Designing a minibinder against glucose-6-phosphate isomerase

A phenylalanine on a short helix is the landmark of this site on glucose-6-phosphate isomerase from Atribacterota. Around it lie helical, strand and loop residues, which a helical minibinder of 91 residues is modelled to cover. Every structure here is a prediction, and every statement about binding is drawn from those predictions rather than from measurement.

Target sequence, possibly a single domain of the enzyme: MKEILKKRNLLEAEAETGNNTFSDILSKVDSNVVRDTLMLLRENESESGRIKVGYTTIYPQCFTRGHIHAPLEEVYFITSGKGIMEIEGEKFEAEAGDVVYIPFAKFHRTENPYHLPLSYVWITVKKEG

Starting binder: MSEEEKEKFKSRFKRIFEILKENKGKELSEEDKKEIKKLGNEMIEIAKKNRNLTLLLEIGYAAVMLIMKSSKGELDEEIGEKVLEELEKAM

Here is the predicted structure of the unmutated complex.
């Protein structure tokens, strides 16, 4: 049984795969899907088991492939840079200071066509039941 | 950061840069990947020891820039100097 988390700083966070090293980045370079994700709160570290929190950086000229994740809703808070968000076919720009809300079961994709990194904290909340 | 820590950080960066430059346009050997990982982890640990979040995040950006430019055969001294300059600003 994992201990319930009280606090984690980004300096202490691990990469999504448990590695935070150049080798993770090397494995991603060939696909034009180049991002870093640091885990701040894993589901088994919360009381409900329904909340996950991470920090993602999408590098210049890179993008996510896009996906649907039911039964999750998701919130981004953009901390640095700007990018293009796509949610269910609608595209819009997001920049530092913005909150982006992704409803349950919606396709979403993030693209950074600019010259600076796009970074954001994200929170997923699993539907109860 | 002490001057000693800055020099250790820069020496690891320089070694990573030389490995990537030497292999530009080619796939890296598993041995080279292991060395880059070790050196990069040492840079990361220096940033963490100093509680320097800005530097930690800049290491990630530096890694992507160098690796992408190397794989495309475009890595040169000018790129390496620019990347190091940005890292130094975070120190």
């Amino acid at each position: 049984m994992k201990e319930i988390l009280k606090k984690r700083n980004l300096l202490e966070a691990e990469a999504e795969t448990g590695n935070n090293t150049f080798s993770d980045i090397l494995s991603k370079v060939d696909s034009n899907v180049v991002r870093d994700t640091l885990m701040l709160l894993r589901e088994n570290e919360s009381e409900s088991g329904r909340i996950k929190v991470g920090y993602t950086t999408i590098y210049p000229q890179c993008f996510t492939r896009g996906h649907i994740h039911a039964p999750l809703e998701e919130v981004y808070f953009i901390t640095s840079g700007k990018g293009i968000m796509e949610i269910e076919g609608e595209k819009f720009e997001a920049e530092a200071g913005d909150v982006v809300y992704i409803p349950f079961a919606k396709f979403h994709r993030t693209e950074n066509p600019y010259h600076l990194p796009l970074s954001y904290v994200w929170i997923t909340v699993k539907k109860e039941g | 950061m002490s001057e000693e820590e800055k020099e250790k950080f820069k020496s690891r960066f320089k070694r990573i840069f030389e490995i990537l430059k030497e292999n530009k346009g080619k796939e890296l050997s598993e041995e080279d990947k292991k060395e880059i990982k070790k050196l990069g982890n040492e840079m990361i640990e220096i940033a963490k020891k100093n509680r320097n979040l800005t530097l930690l995040l800049e290491i990630g950006y530096a890694a992507v820039m160098l690796i992408m430019k190397s794989s495309k055969g475009e890595l040169d001294e000018e790129i390496g100097e620019k990347v190091l300059e940005e890292l130094e600003k975070a120190m």

In the starting model, the phenylalanine, target F22, meets binder I16, I36, I59 and A63. The binder's third helix runs across the site from target L10 and L11 to V29. Each mutation is made in the binder, and each mutant is compared with the parent sequence, meaning the best design so far.

1. L56F is predicted to strengthen binding. In the third helix, binder L56 rests against target L11. Phenylalanine keeps that contact and also reaches target L38 on a strand, so the larger ring probably covers this hydrophobic patch more fully. The mutation is kept.

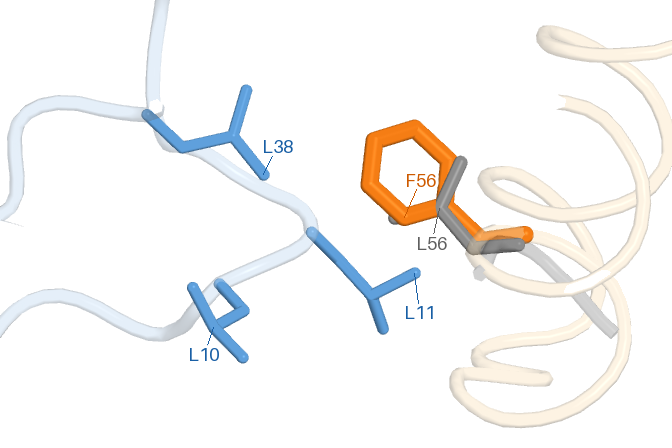
L56F is shown near target L10, L11 and L38, with the old side chain gray, the new one orange and target residues blue. These views use one predicted model apiece and draw its polar contacts as dashes; some don't hold up in repeat predictions, and the text doesn't count them.

2. K37I is predicted to improve binding. The lysine, in the binder's second helix, only grazes target F22 and S23, whereas isoleucine settles against N20, F22, S23 and L26. A branched hydrocarbon seems better suited to this largely nonpolar face. Elsewhere, binder S71 gains a hydrogen bond to target D30. K37I joins the parent sequence.

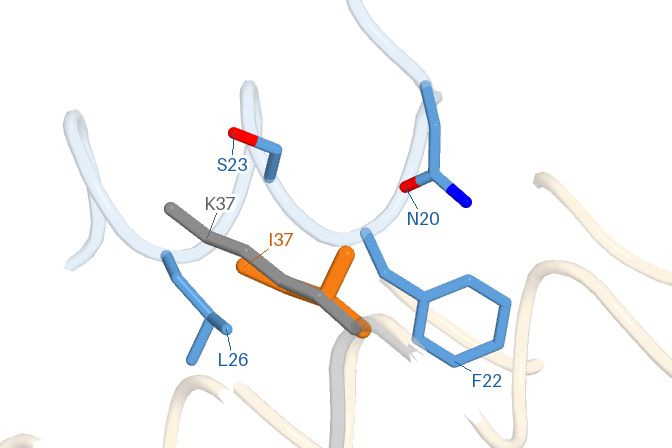
K37I is shown with target N20, F22, S23 and L26.

3. M68F leaves predicted binding about the same. This third-helix position trades contact with target C62 for I25, V29 and V34, while binder S71 loses its hydrogen bond to target D30. The gains and losses may cancel, and methionine stays.

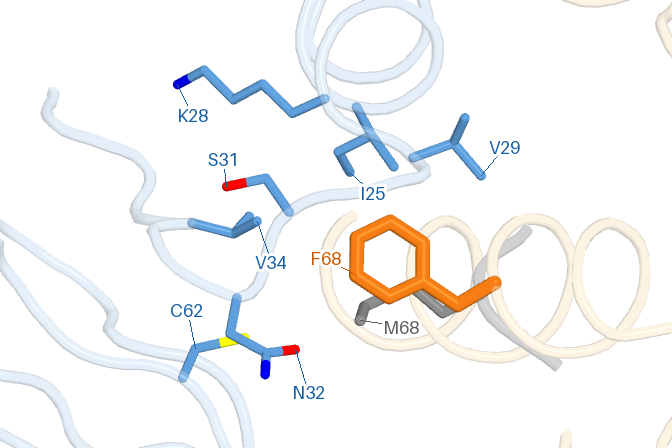
M68F is shown among target residues including I25, V29, V34 and C62.

4. S71A is predicted to weaken binding. Both side chains touch target V29 from the third helix, but alanine lacks the hydroxyl that bonds to target D30. Binder M68 also loses touch with target C62. The missing hydrogen bond is a plausible cause, although M68F loses it without penalty, perhaps because new packing compensates there. Serine is retained.

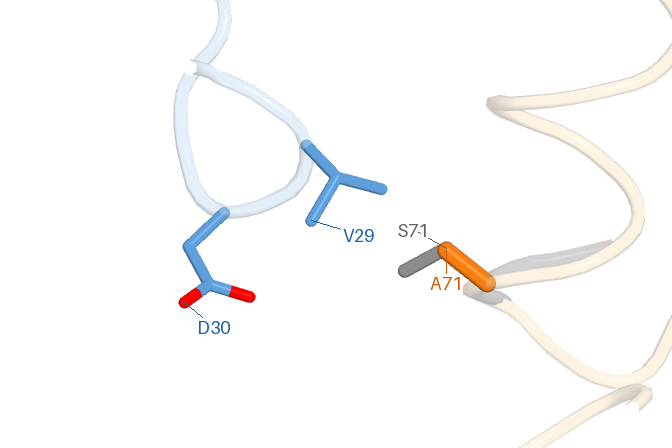
S71A is shown beside target V29 and D30.

5. I36V has little effect on predicted binding. Isoleucine in the second helix touches target F22 and L26, and the shorter valine reaches only L26. Other binder residues still surround the target phenylalanine, which may make this contact dispensable. The parent sequence is unchanged.

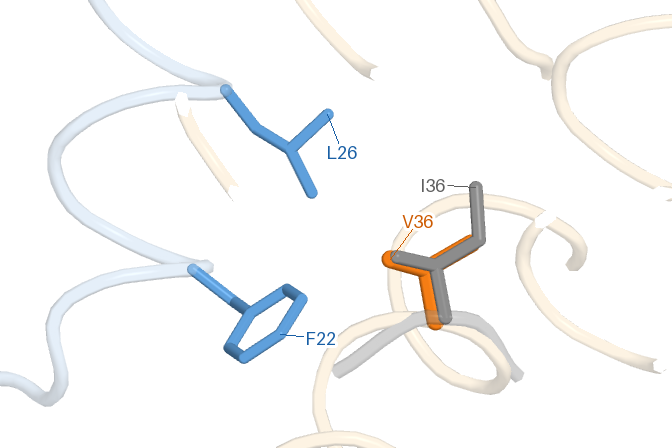
I36V is shown with target F22 and L26.

6. F9V, G60K and V64A together are predicted to strengthen binding. Position 9, in the first helix, has no lasting target contact before or after. In the third helix, G60 only brushes the target, but lysine forms a salt bridge with target D36 and both packs against and hydrogen bonds to T21. Alanine at 64 preserves valine's contacts with target I25 and Y59. Around target F22, binder N41 and I44 take over from I16 and I36, and binder M65 now meets target P60. The new charge pair is an attractive explanation, but this mutant cannot separate the mutations. All three are carried forward.

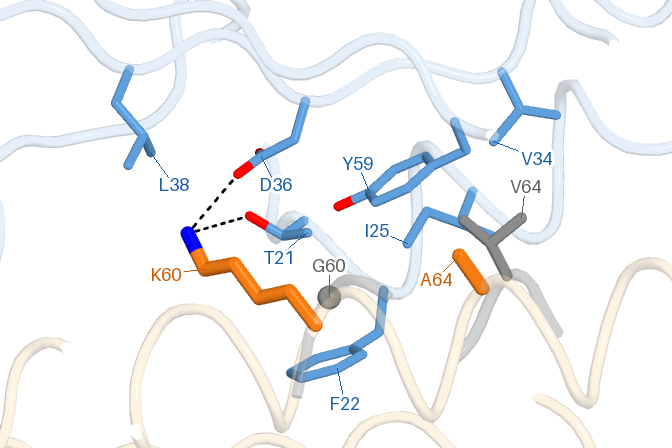
G60K and V64A are shown with target residues including T21, I25, D36 and Y59.

7. With Y61M, predicted binding is essentially unchanged. The third-helix tyrosine lies against target Y59, P60 and P117 and hydrogen bonds to the backbone of target H115. Methionine keeps the packing without that bond, and binder K60 loses its hydrogen bond to target T21. Neither bond appears essential. The mutation is not adopted.

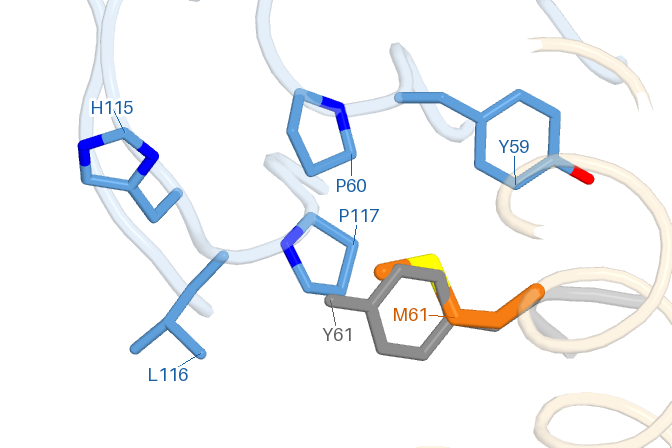
Y61M is shown with target Y59, P60, H115, L116 and P117.

8. Y61T is predicted to improve binding. Threonine still touches target Y59 and P117 but gives up P60 and the bond to H115. Binder N41 also leaves target F22, and binder K60 loses its hydrogen bond to target T21. In return, binder L57 reaches target Y55. A shorter side chain than tyrosine or methionine may let the helix sit better against the strands, though the contacts alone do not establish this. Y61T enters the parent sequence.

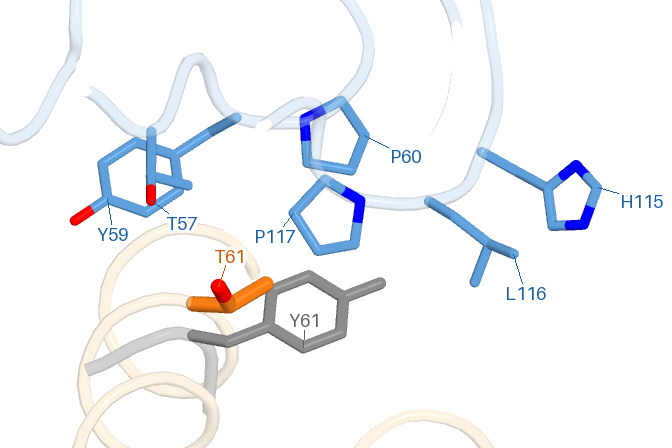
Y61T is shown among target residues including Y59, P60, H115 and P117.

9. A64I is predicted to impair binding. Isoleucine adds target V34 to alanine's contacts with I25 and Y59, yet binder L57 separates from target Y55. A bulky, branched side chain here may shift the helix, so that a local gain costs packing farther along. Alanine stays.

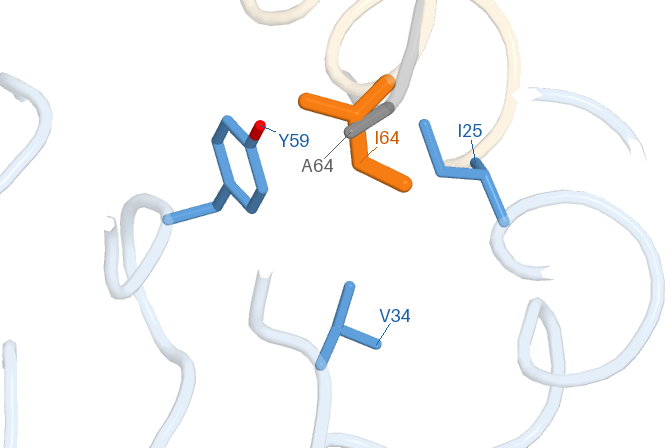
A64I is shown with target I25, V34 and Y59.

10. K60L is predicted to weaken binding greatly. Leucine touches target T21, as lysine does, and adds F22, but it cannot form the salt bridge with target D36. Farther along the helix, binder I67 loses target I25, binder M68 loses target V29, and binder S71 loses its bond to target D30. This single mutation supports the idea that the charge pair helps hold the helix in place. Lysine is retained.

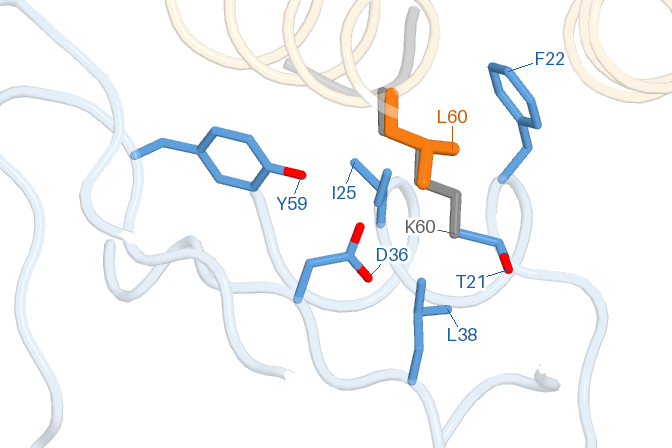
K60L is shown with target residues including T21, F22 and D36.

11. I59Y is predicted to impair binding. Either residue contacts target F22 from the third helix, so the larger, more polar tyrosine gains no new partner, while binder L57 loses target Y55. The ring may be too large for the space beside the phenylalanine. The mutant is set aside.

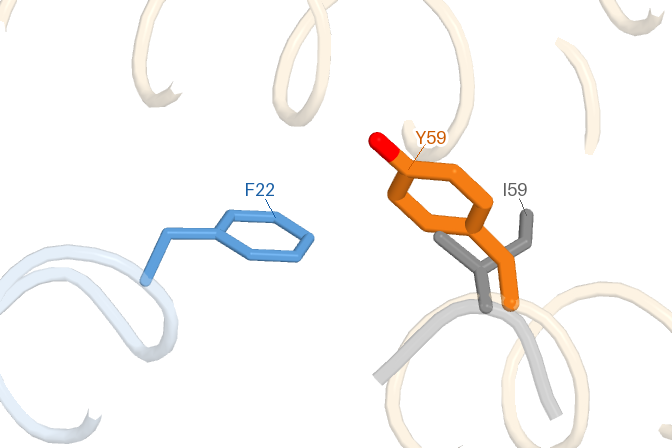
I59Y is shown beside target F22.

12. E86M makes no appreciable difference to predicted binding. Neither glutamate nor methionine at this fourth-helix position holds a steady contact with the target, which fits the outcome. The parent sequence stands.

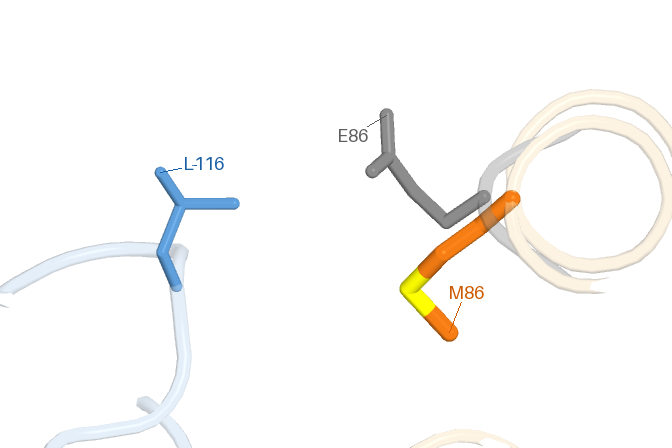
E86M is shown with target L116.

13. Combining L53Y, L57W and M65W is predicted to impair binding severely. All lie in the third helix. Tyrosine at 53 keeps target L11 but exchanges packing against L10 for a hydrogen bond to N9. Tryptophan at 57 extends beyond target Y55 to L10, L38 and T57, whereas tryptophan at 65 loses target P60 and finds no steady replacement. Binder K60 gains target Y59, and binder R51 loses target L11. So much added bulk may spoil the fit of the helix, but no single mutation can be blamed. None is kept.

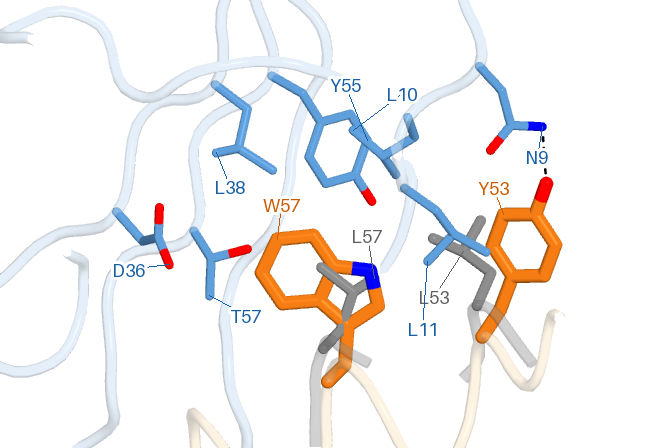
L57W and L53Y are shown with target residues including N9, L10, L11, L38, Y55 and T57.

14. R51I leaves predicted binding much as it is. Isoleucine in this binder loop touches target L11 just as arginine does. Binder N41 and K60 gain packing against target F22 and D36, respectively, without evident benefit. Arginine stays.

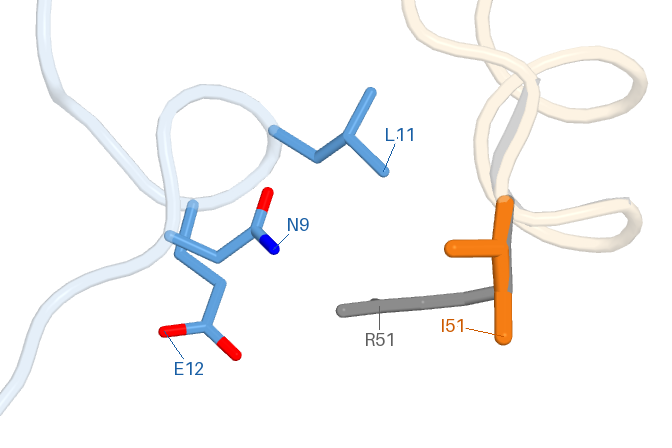
R51I is shown with target N9, L11 and E12.

15. The reversion I37K is predicted to weaken binding. Lysine keeps target S23 and L26 but loses F22, and a new contact between binder N41 and target F22 does not make up the difference. Together with mutant 2, this suggests that position 37 needs hydrophobic packing against the phenylalanine. Isoleucine is retained.

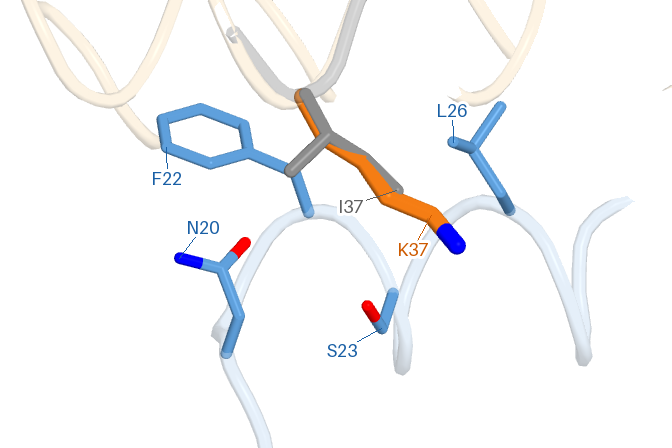
I37K is shown with target N20, F22, S23 and L26.

16. R51Y is predicted to be roughly neutral for binding. Tyrosine only skims target L11, where arginine packs against it, and binder K60 gains packing against target D36. Since charged, aliphatic and aromatic residues fare alike, this loop position probably contributes little. The mutation is not carried forward.

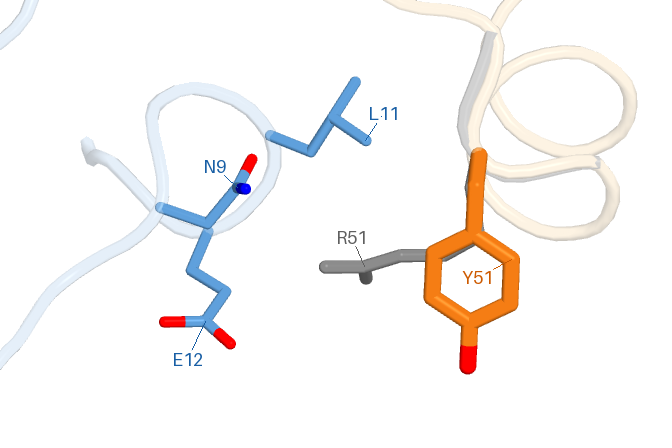
R51Y is shown with target N9, L11 and E12.

17. A64N leaves predicted binding about level. Asparagine keeps the contacts with target I25 and Y59, while binder K60 gains target Y59 and binder T61 gains target P60. The position apparently accepts a modest polar side chain more readily than isoleucine, which branches close to the backbone. Alanine remains.

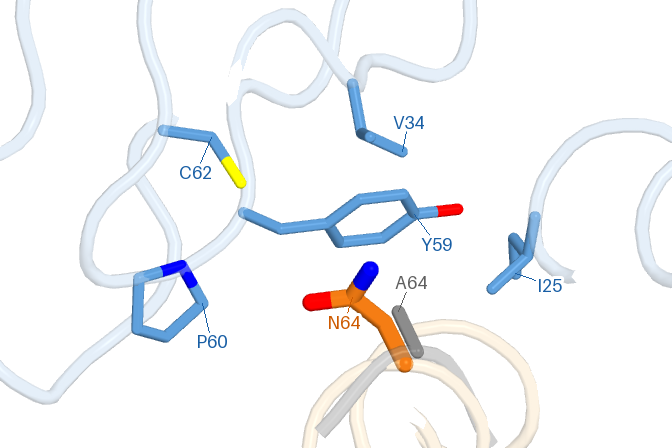
A64N is shown with target I25, V34, Y59, P60 and C62.

The best design overall is mutant 8, which carries F9V, K37I, L56F, G60K, Y61T and V64A. It is predicted to bind far more strongly than the starting binder, and its interface is modelled with confidence.

Final binder: MSEEEKEKVKSRFKRIFEILKENKGKELSEEDKKEIIKLGNEMIEIAKKNRNLTLFLEIKTAAAMLIMKSSKGELDEEIGEKVLEELEKAM

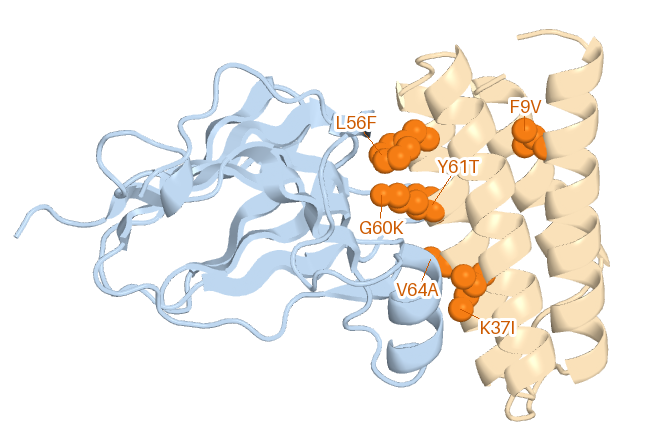
The final complex is shown with the target pale blue, the binder pale orange and the side chains that differ from the start as orange spheres.

Against this target, the predictions favor closely fitted hydrophobic packing, supported by polar partners for the target's aspartates. Isoleucines at binder positions 37 and 59 suit target F22, and phenylalanine at binder position 56 spans target L11 and L38. Lysine at binder position 60, paired with target D36, appears especially important, and serine at 71 offers a hydroxyl to target D30. Facing target Y59, compact residues are favored: threonine at binder position 61, and alanine or asparagine at 64. Binder positions 36, 51, 68 and 86 tolerate the substitutions tried.

The predictions disfavor a binder with lysine at 37, tyrosine at 59, isoleucine at 64, or large aromatics placed together at 53, 57 and 65. They also warn against nonpolar replacements at 60 and 71, which take away the partners of target D36 and D30.